The target was a DUF4332 domain-containing protein from Candidatus Woesearchaeota.

Target sequence (residues written without a prefix): MNILKINTLAEAEKAMKEIGVSTEGIEQMKKKAIHKVIKLKGLDIRAANILKQQILSIGGDLACSKKASMLKGNKTDAILMGTLKQYEQLIPKLEKQPYGLQKIKEKLKSILI

Starting antibody Fv (H: for heavy, L: for light, each chain numbered sequentially): VH: QVQLKQSDAELVKPGASVKISCKASGYTFDDNEMHWVKQKPEQGLDWIGYIDAEDGFTKYNEKFKDKVTLTADKSSSTASMHLNSLTSEDSAVYFCKRFDDNFDYWGQGTTLTVSS VL: DILMTQSHKFMSTSVGDRVSITCKASQDILFLVAWYQQKPGRSPKVLIYSASNRDTGVPDRFTGSGSGTDFTLTISNVQSEDLTDYFCQQDYFYPMTFGVGTKLELK

The two are predicted to dock like this:
């Protein structure tokens, strides 16, 4: 077995085409091949906790400070972890969420290109 | 000290339009969302929507999206709510409010009376 | 939309008593509830945010508790100035929605 270094959708598509995956299969799977670790700065504590709940429900995760997890302080930096498919699933869950999550939703959409 | 000063009470006729303003002081207007709330006597509170003063992004409660337009003017630190095609159902007290890191601030309220 | 239900429109109490006002959300909203006090002719004033965090300058006789769907505002040692209106608001989902309020009255 070989570990592949796949960082873009184009690289994922190419690798899948080379082994004969159907066009439909590629569209279903390519976003699962790309994992992105995203640093979020100055996130509202409430937004961080909402975002963690939502991404956990679909198999990703969010790291934040111990204080933020205990609802202490106002702001936190955070590390969001997931595949592009998980981020695609996250976007509709943020559709109605407050505390700056509308802007984070829009930034996630731009990453999915 | 954060202050939100709203425009004076309005008495208007049905079918008219009105603008309710909310002037902010004591904080950086551009960094905050301005939210609007409707309160009818003895009927509680309805959230109308918000405007982000930085980039003009708006979010509306679906109940109000055809009634209300929110704007913000950075140069005057003023958010405004425009109500169109007024009916007696629009008679209420309207509040602007903002979030700070730990708490909300509310304007004093603007009473709108729509009467023929 | 998330319905916020306050079970009592009116509650009677005496100065010095302990009273609890409840609010139920129609779905899980984590801890994203705020409690407001509103005196006649005045704008609402936040007492509690994020279910249990007291706003700056709010007396510690006001406490908030709960998570998920069931939330409580407790006023210990009720003072005469506390005999006014209280309502909850969820800030988990747009549109933000409010309870209809509970009026705290002298027994």
């Amino acid at each position: 077995m070989n570990i592949l270094k796949i960082n873009t959708l184009a690289e994922a598509e190419k690798a899948m085409k080379e082994i004969g995956v159907s066009t439909e299969g590629i569209e279903q799977m390519k976003k699962k091949a790309i994992h992105k670790v995203i640093k979020l700065k100055g996130l509202d504590i409430r937004a961080a906790n909402i975002l963690k709940q939502q991404i956990l429900s679909i198999g990703g995760d969010l790291a934040c400070s111990k204080k933020a997890s205990m609802l202490k302080g106002n702001k936190t930096d955070a590390i969001l972890m997931g595949t592009l498919k998980q981020y695609e699933q996250l976007i509709p869950k943020l559709e109605k969420q407050p505390y700056g999550l509308q802007k984070i939703k829009e930034k996630l959409k731009s990453i999915l290109i | 000290q954060v202050q939100l000063k709203q425009s004076d009470a309005e008495l208007v006729k049905p079918g008219a339009s009105v603008k309710i303003s909310c002037k902010a002081s004591g904080y950086t207007f551009d960094d905050n969302e301005m939210h609007w709330v409707k309160q009818k006597p003895e009927q509680g509170l309805d959230w109308i929507g918000y405007i982000d003063a930085e980039d003009g992004f708006t979010k509306y409660n679906e109940k109000f999206k055809d009634k209300v337009t929110l704007t913000a003017d950075k140069s005057s630190s003023t958010a405004s709510m425009h109500l169109n095609s007024l009916t007696s159902e629009d008679s209420a007290v309207y509040f602007c409010k903002r979030f700070d890191d730990n708490f909300d601030y509310w304007g004093q309220g603007t009473t709108l009376t729509v009467s023929s | 939309d998330i319905l916020m239900t306050q079970s009592h429109k009116f509650m009677s109490t005496s100065v010095g008593d302990r009273v609890s006002i409840t609010c139920k959300a129609s779905q899980d909203i984590l801890f994203l509830v705020a409690w407001y006090q509103q005196k006649p002719g005045r704008s609402p004033k936040v007492l509690i945010y994020s279910a249990s965090n007291r706003d700056t300058g709010v007396p510690d006789r006001f406490t908030g508790s709960g998570s998920g769907t069931d939330f409580t505002l407790t006023i210990s040692n009720v003072q005469s100035e506390d005999l006014t209106d209280y309502f909850c608001q969820q800030d988990y989902f747009y549109p933000m929605t409010f309870g209809v309020g509970t009026k705290l009255e002298l027994k």

All structures and binding outcomes here were computed predictions, and none was measured.

Round 1 combined H:N102D with L:Y92L, and predicted affinity fell sharply. In the parent sequence, H:N102 in CDR-H3 hydrogen-bonded to N74, while L:Y92 in CDR-L3 lay against I50 and Q97 and hydrogen-bonded to Q54. The variant could not be placed reliably on the target. Both changes removed a side-chain hydrogen-bond donor, and either could have been responsible.

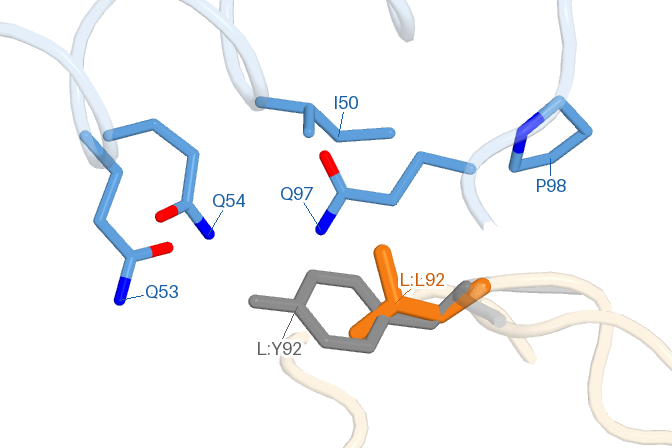
L:Y92L near I50, Q54 and Q97, with the old side chain in gray, the new one in orange and target residues in blue. Here and below, any dashes link polar atoms that lie close in one sampled model; the text follows the consensus of the predictions, so the two can differ.

Round 2 paired L:L32M with L:Y94H and was predicted to be strongly deleterious. L:L32 in CDR-L1 had rested on R46 and I50 of a target helix. L:Y94 in CDR-L3 had covered the K96–P98 loop, with a backbone-to-backbone hydrogen bond to K96. A more flexible chain and a smaller, more polar ring may have fitted less well, but no dependable pose emerged to check this.

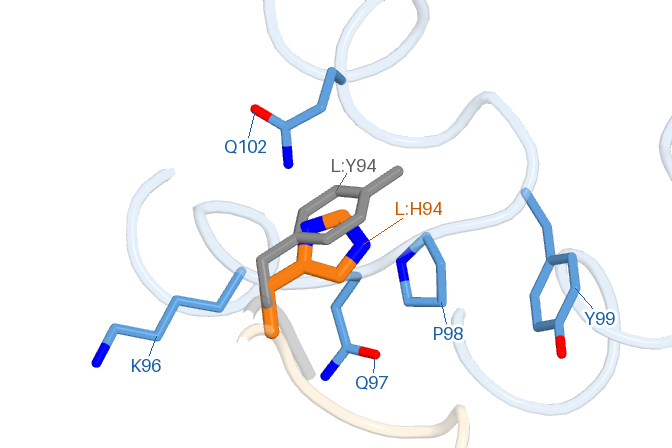
L:Y94H beside K96, Q97 and P98.

In round 3, H:D55N and L:Y94D were predicted to destabilize the complex severely. The first change neutralized a CDR-H2 carboxylate that had formed a salt bridge with K103, and the second put a short, charged group where a ring had covered P98. Both were plausible costs, though the binding mode was too uncertain to separate them.

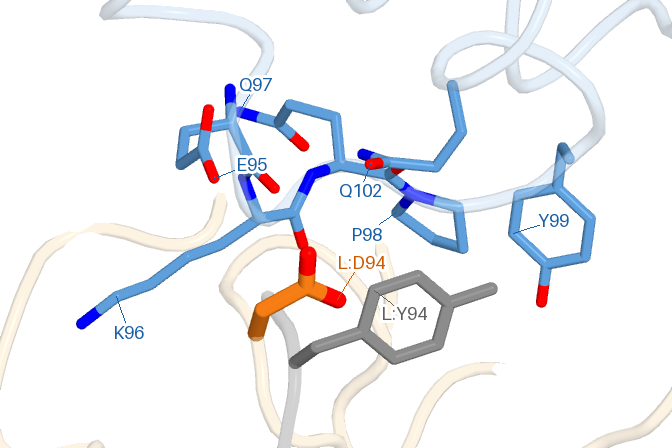
L:Y94D by K96, Q97 and P98, with the variant overlaid on the parent pose.

Round 4 introduced H:E33L and H:E54V, which together were predicted to be neutral. H:E33 in CDR-H1 had only grazed G100, whereas the leucine packed against K103 and E106. The valine in CDR-H2 gave up the glutamate's salt bridge to K103. The pose shifted, separating H:D101 from N74 and L:Y92 from Q97. Gains may have offset losses, and the parent sequence was kept.

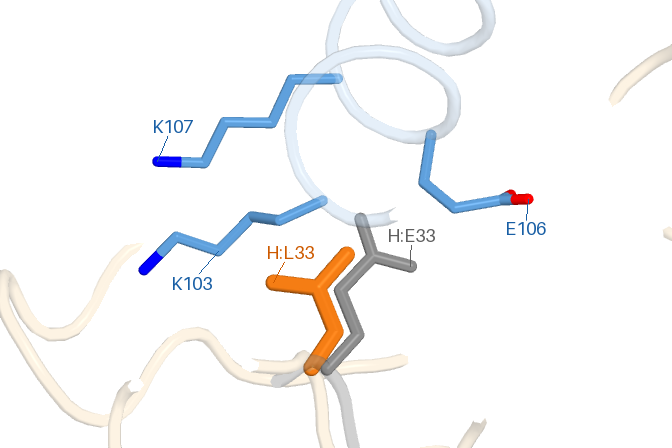
H:E33L near K103, E106 and K107, with the old binder overlaid on the new pose.

Round 5 tested L:Y94F alone, and predicted affinity held steady. Phenylalanine kept the backbone bond to K96 and the packing along K96–P98, and also reached Q102, while L:Y92 lost touch with Q97. The tyrosine hydroxyl therefore appeared dispensable. The change was not adopted.

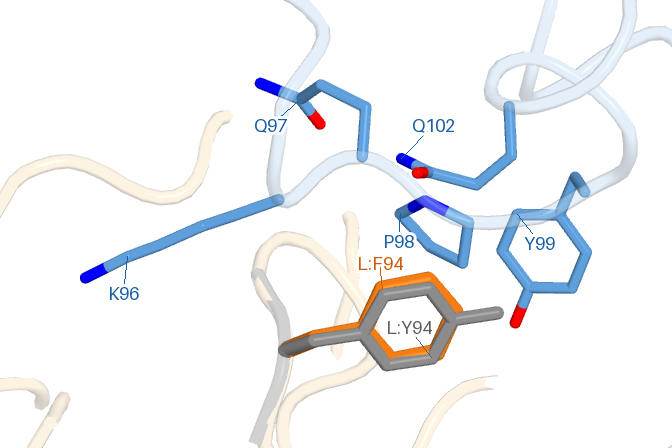
L:Y94F alongside K96–P98 and Q102.

With H:E54Y and L:L32F in round 6, the modelled interface deteriorated badly. Bulky rings replaced a salt-bridge partner of K103 and the leucine against R46 and I50, and no convincing pose remained. Losing that salt bridge had been tolerated in round 4, so crowding by one of the rings seemed a likelier explanation than lost charge.

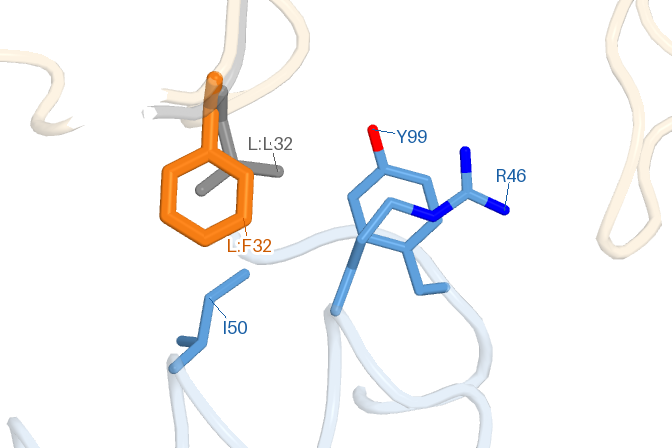
L:L32F next to R46, I50 and Y99.

Round 7 brought H:D101Y together with L:D91G, and predicted affinity rose. The CDR-H3 tyrosine kept the aspartate's contacts with N74 and K75 and extended to D44. In CDR-L3, L:D91 had packed on and hydrogen-bonded to Y99, and glycine held a bond to it through the backbone. L:L32 now also touched Y99, although L:Y92 left Q97. Removing a negative charge near D44 or making room around Y99 could each have helped. This variant became the parent sequence.

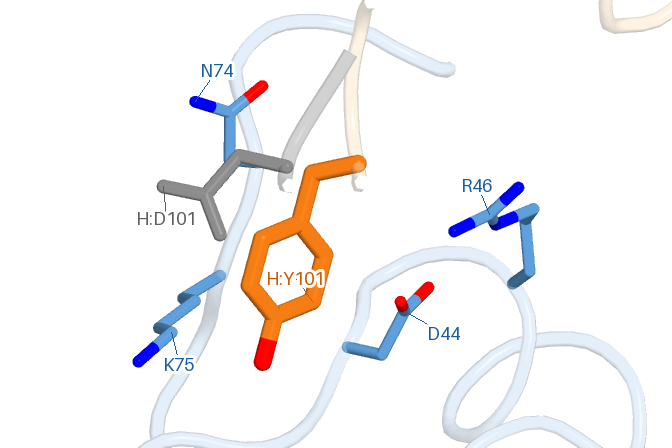
H:D101Y among D44, R46, N74 and K75.

Round 8 applied L:Y94F to the new parent sequence and was again predicted to be neutral. The ring contacts and the backbone bond to K96 persisted, while L:Y92 lost its packing on I50 and a hydrogen bond to Q53. The change was set aside.

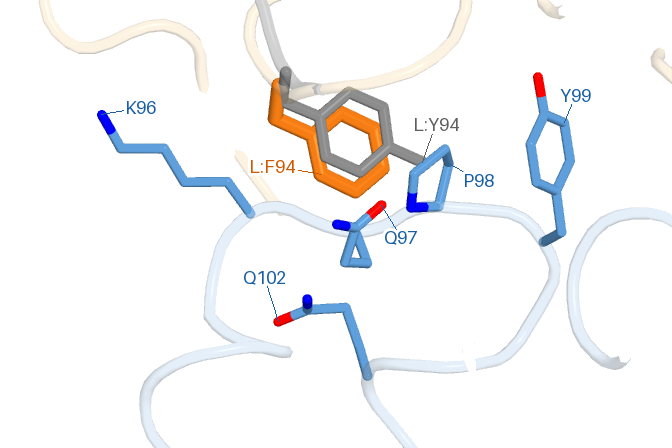
L:Y94F against K96, Q97 and P98.

In round 9, H:Y101R left the modelled interface about as good as before. Arginine only brushed R46 and N74, giving up the tyrosine's packing on D44, N74 and K75. The contacts did not explain why this cost so little, but the result suggested that a ring was not essential here. Tyrosine stayed.

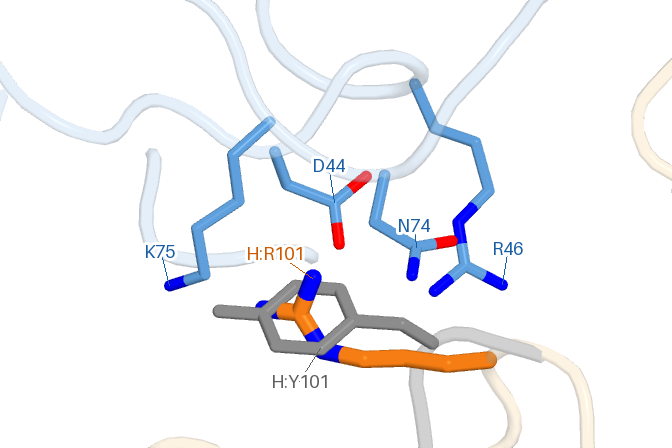
H:Y101R near D44, R46, N74 and K75.

Round 10 combined L:L32K with L:F93Q and was predicted to be deleterious. Leucine had packed against R46, I50 and Y99, whereas lysine scarcely reached I50 and brought a positive charge near R46. In CDR-L3, glutamine retained the phenylalanine's contact with K96 but not with Q97. L:L30 also came away from I50 and Q53, and H:Y101 from K75. New contacts from H:F57 to K103 and H:K59 to Q102 apparently did not make up for the lost packing.

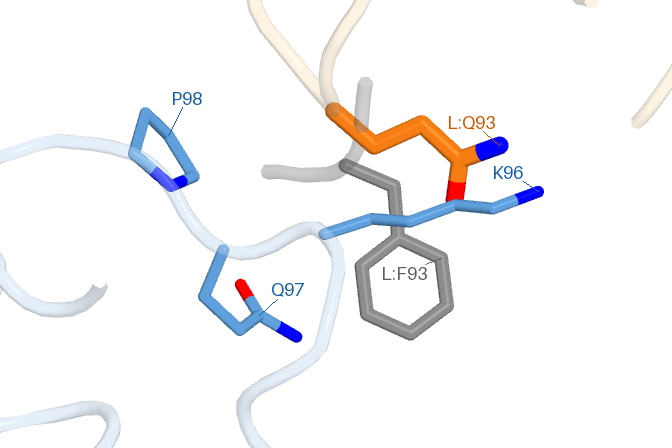
L:F93Q beside K96, Q97 and P98.

Round 11 tried H:N102F with L:G91T, and predicted affinity was essentially unchanged. Phenylalanine packed on N74, which the asparagine only skimmed in this parent sequence. Threonine preserved the backbone bond to Y99 and added side-chain hydrogen bonding. The extra contacts brought no net benefit, and neither change was kept, but glycine was evidently not the only workable residue at L:91.

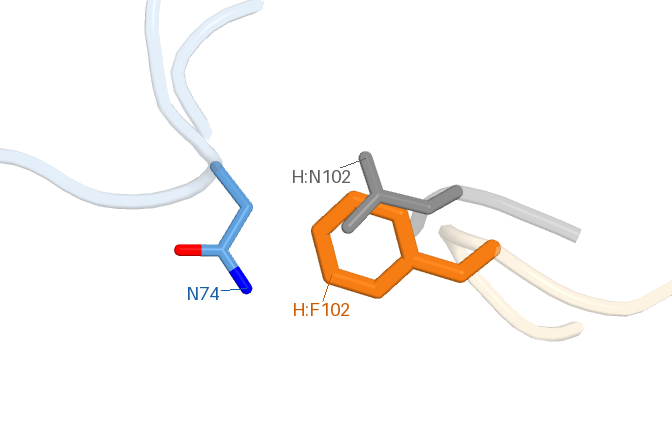
H:N102F next to N74.

The round 12 changes, L:F31I and L:S50A, were predicted to destabilize the complex. The CDR-L1 phenylalanine had spanned R46, N49 and L71, but isoleucine reached only L71. Position L:50 in CDR-L2 was marginal with either residue. L:N53 gained a bond to the L71 backbone, while L:L30 lost I50 and L:Y92 lost its bond to Q53. Loss of the broad ring was the likelier cause, though it was not tested alone.

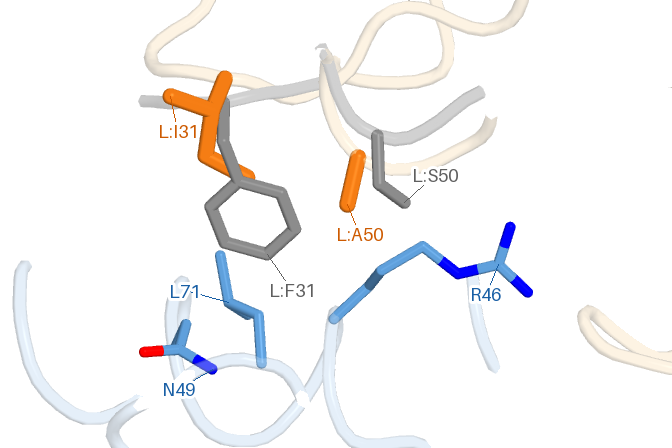
L:F31I and L:S50A near R46, N49 and L71.

In round 13, L:L30V and L:G91S made predicted affinity fall steeply. L:L30 in CDR-L1 had lain against I50 and Q53, and L:G91 had bonded to Y99 through its backbone. The variant had no reliable pose. Because the larger threonine had been accommodated at L:91, suspicion fell more on the shortened side chain at L:30, without proof.

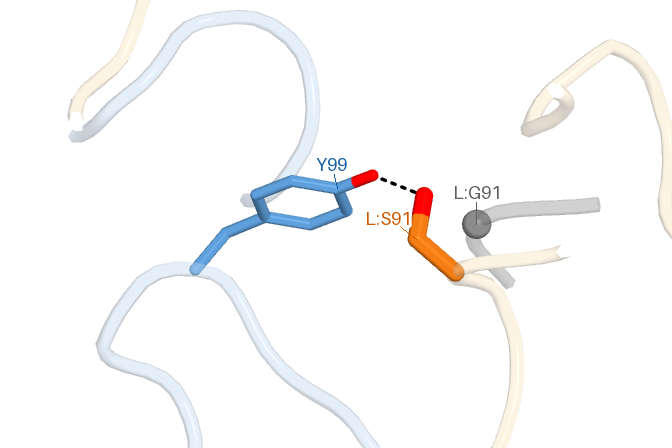
L:G91S beside Y99.

Round 14 paired L:L30M with L:Y94F, and the modelled interface improved. Methionine retained I50 and Q53 and reached along the helix to N49, while phenylalanine reproduced the tyrosine's contacts. L:Y92 regained Q97 and lost its bond to Q53. Since L:Y94F alone had been neutral on this same parent sequence, the gain probably came from the longer, flexible methionine, alone or in combination. Both changes were carried forward.

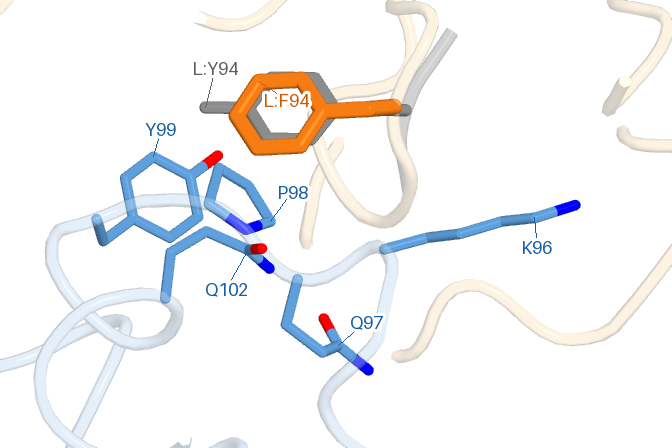
L:Y94F along K96, Q97 and P98.

Round 15 introduced H:D52Y and H:F99V, and predicted affinity fell. The CDR-H2 tyrosine packed against K103 but could not replace the aspartate's salt bridge. In CDR-H3, phenylalanine had touched the target's Y99, whereas valine made no lasting contact. H:K59 gained a bond to the E95 backbone and L:F31 packed on R46, yet these seemed insufficient. Either change could have caused the decline, and both were dropped.

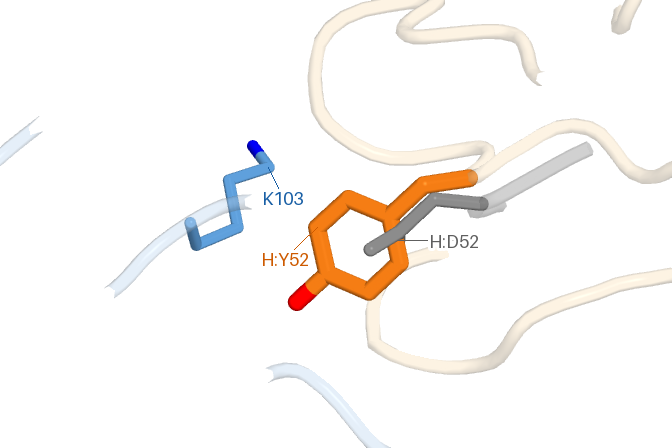
H:D52Y next to K103.

Round 16 tested H:F99E alone, and it was predicted to be beneficial. Glutamate traded the ring's packing on Y99 for a salt bridge with R46, giving a charged partner to an arginine already flanked by nonpolar light-chain residues. The neighbouring residues adjusted: H:D100 hydrogen-bonded to N74, and H:Y101 moved from N74 and K75 onto I45 and R46. The new charge pair probably drove the gain, and the change was kept.

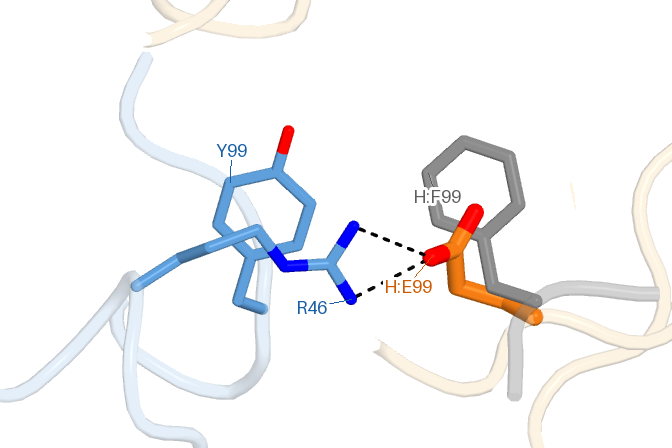
H:F99E near R46 and Y99.

That variant was the best overall, carrying H:F99E, H:D101Y, L:L30M, L:D91G and L:Y94F. Its predicted affinity was far above that of the starting design, with moderate confidence in the modelled interface.

Final sequence: VH: QVQLKQSDAELVKPGASVKISCKASGYTFDDNEMHWVKQKPEQGLDWIGYIDAEDGFTKYNEKFKDKVTLTADKSSSTASMHLNSLTSEDSAVYFCKREDYNFDYWGQGTTLTVSS VL: DILMTQSHKFMSTSVGDRVSITCKASQDIMFLVAWYQQKPGRSPKVLIYSASNRDTGVPDRFTGSGSGTDFTLTISNVQSEDLTDYFCQQGYFFPMTFGVGTKLELK

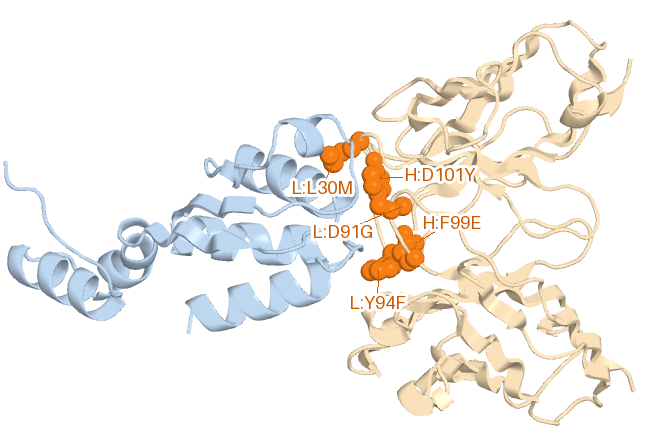
The whole final complex, with the target in pale blue, the binder in pale orange and side chains that differ from the start as orange spheres.

The predictions favored acidic partners for two basic target residues, with H:E99 facing R46 and both H:D52 and H:D55 facing K103. H:E54 appeared less important. Along the R46–Q54 helix they favored nonpolar side chains with enough reach: methionine at L:30, phenylalanine at L:31 and leucine at L:32. The K96–P98 loop suited aromatic rings at L:92, L:93 and L:94, with either tyrosine or phenylalanine at L:94 keeping the backbone bond to K96. Y99 accepted a backbone bond from a small, uncharged residue at L:91 and packing from L:L32 and L:M96. N74 took hydrogen bonds from H:D100 and H:N102, although H:102 and its neighbour H:101 tolerated quite different side chains.

The predictions argued against shortening L:30 or L:31, replacing L:L32, putting polar residues at L:93 or L:94, giving up the ring at L:92, and removing the charge at H:52 or H:55. Those warnings all came from paired changes, so each was less certain than the predicted benefit of placing a glutamate opposite R46.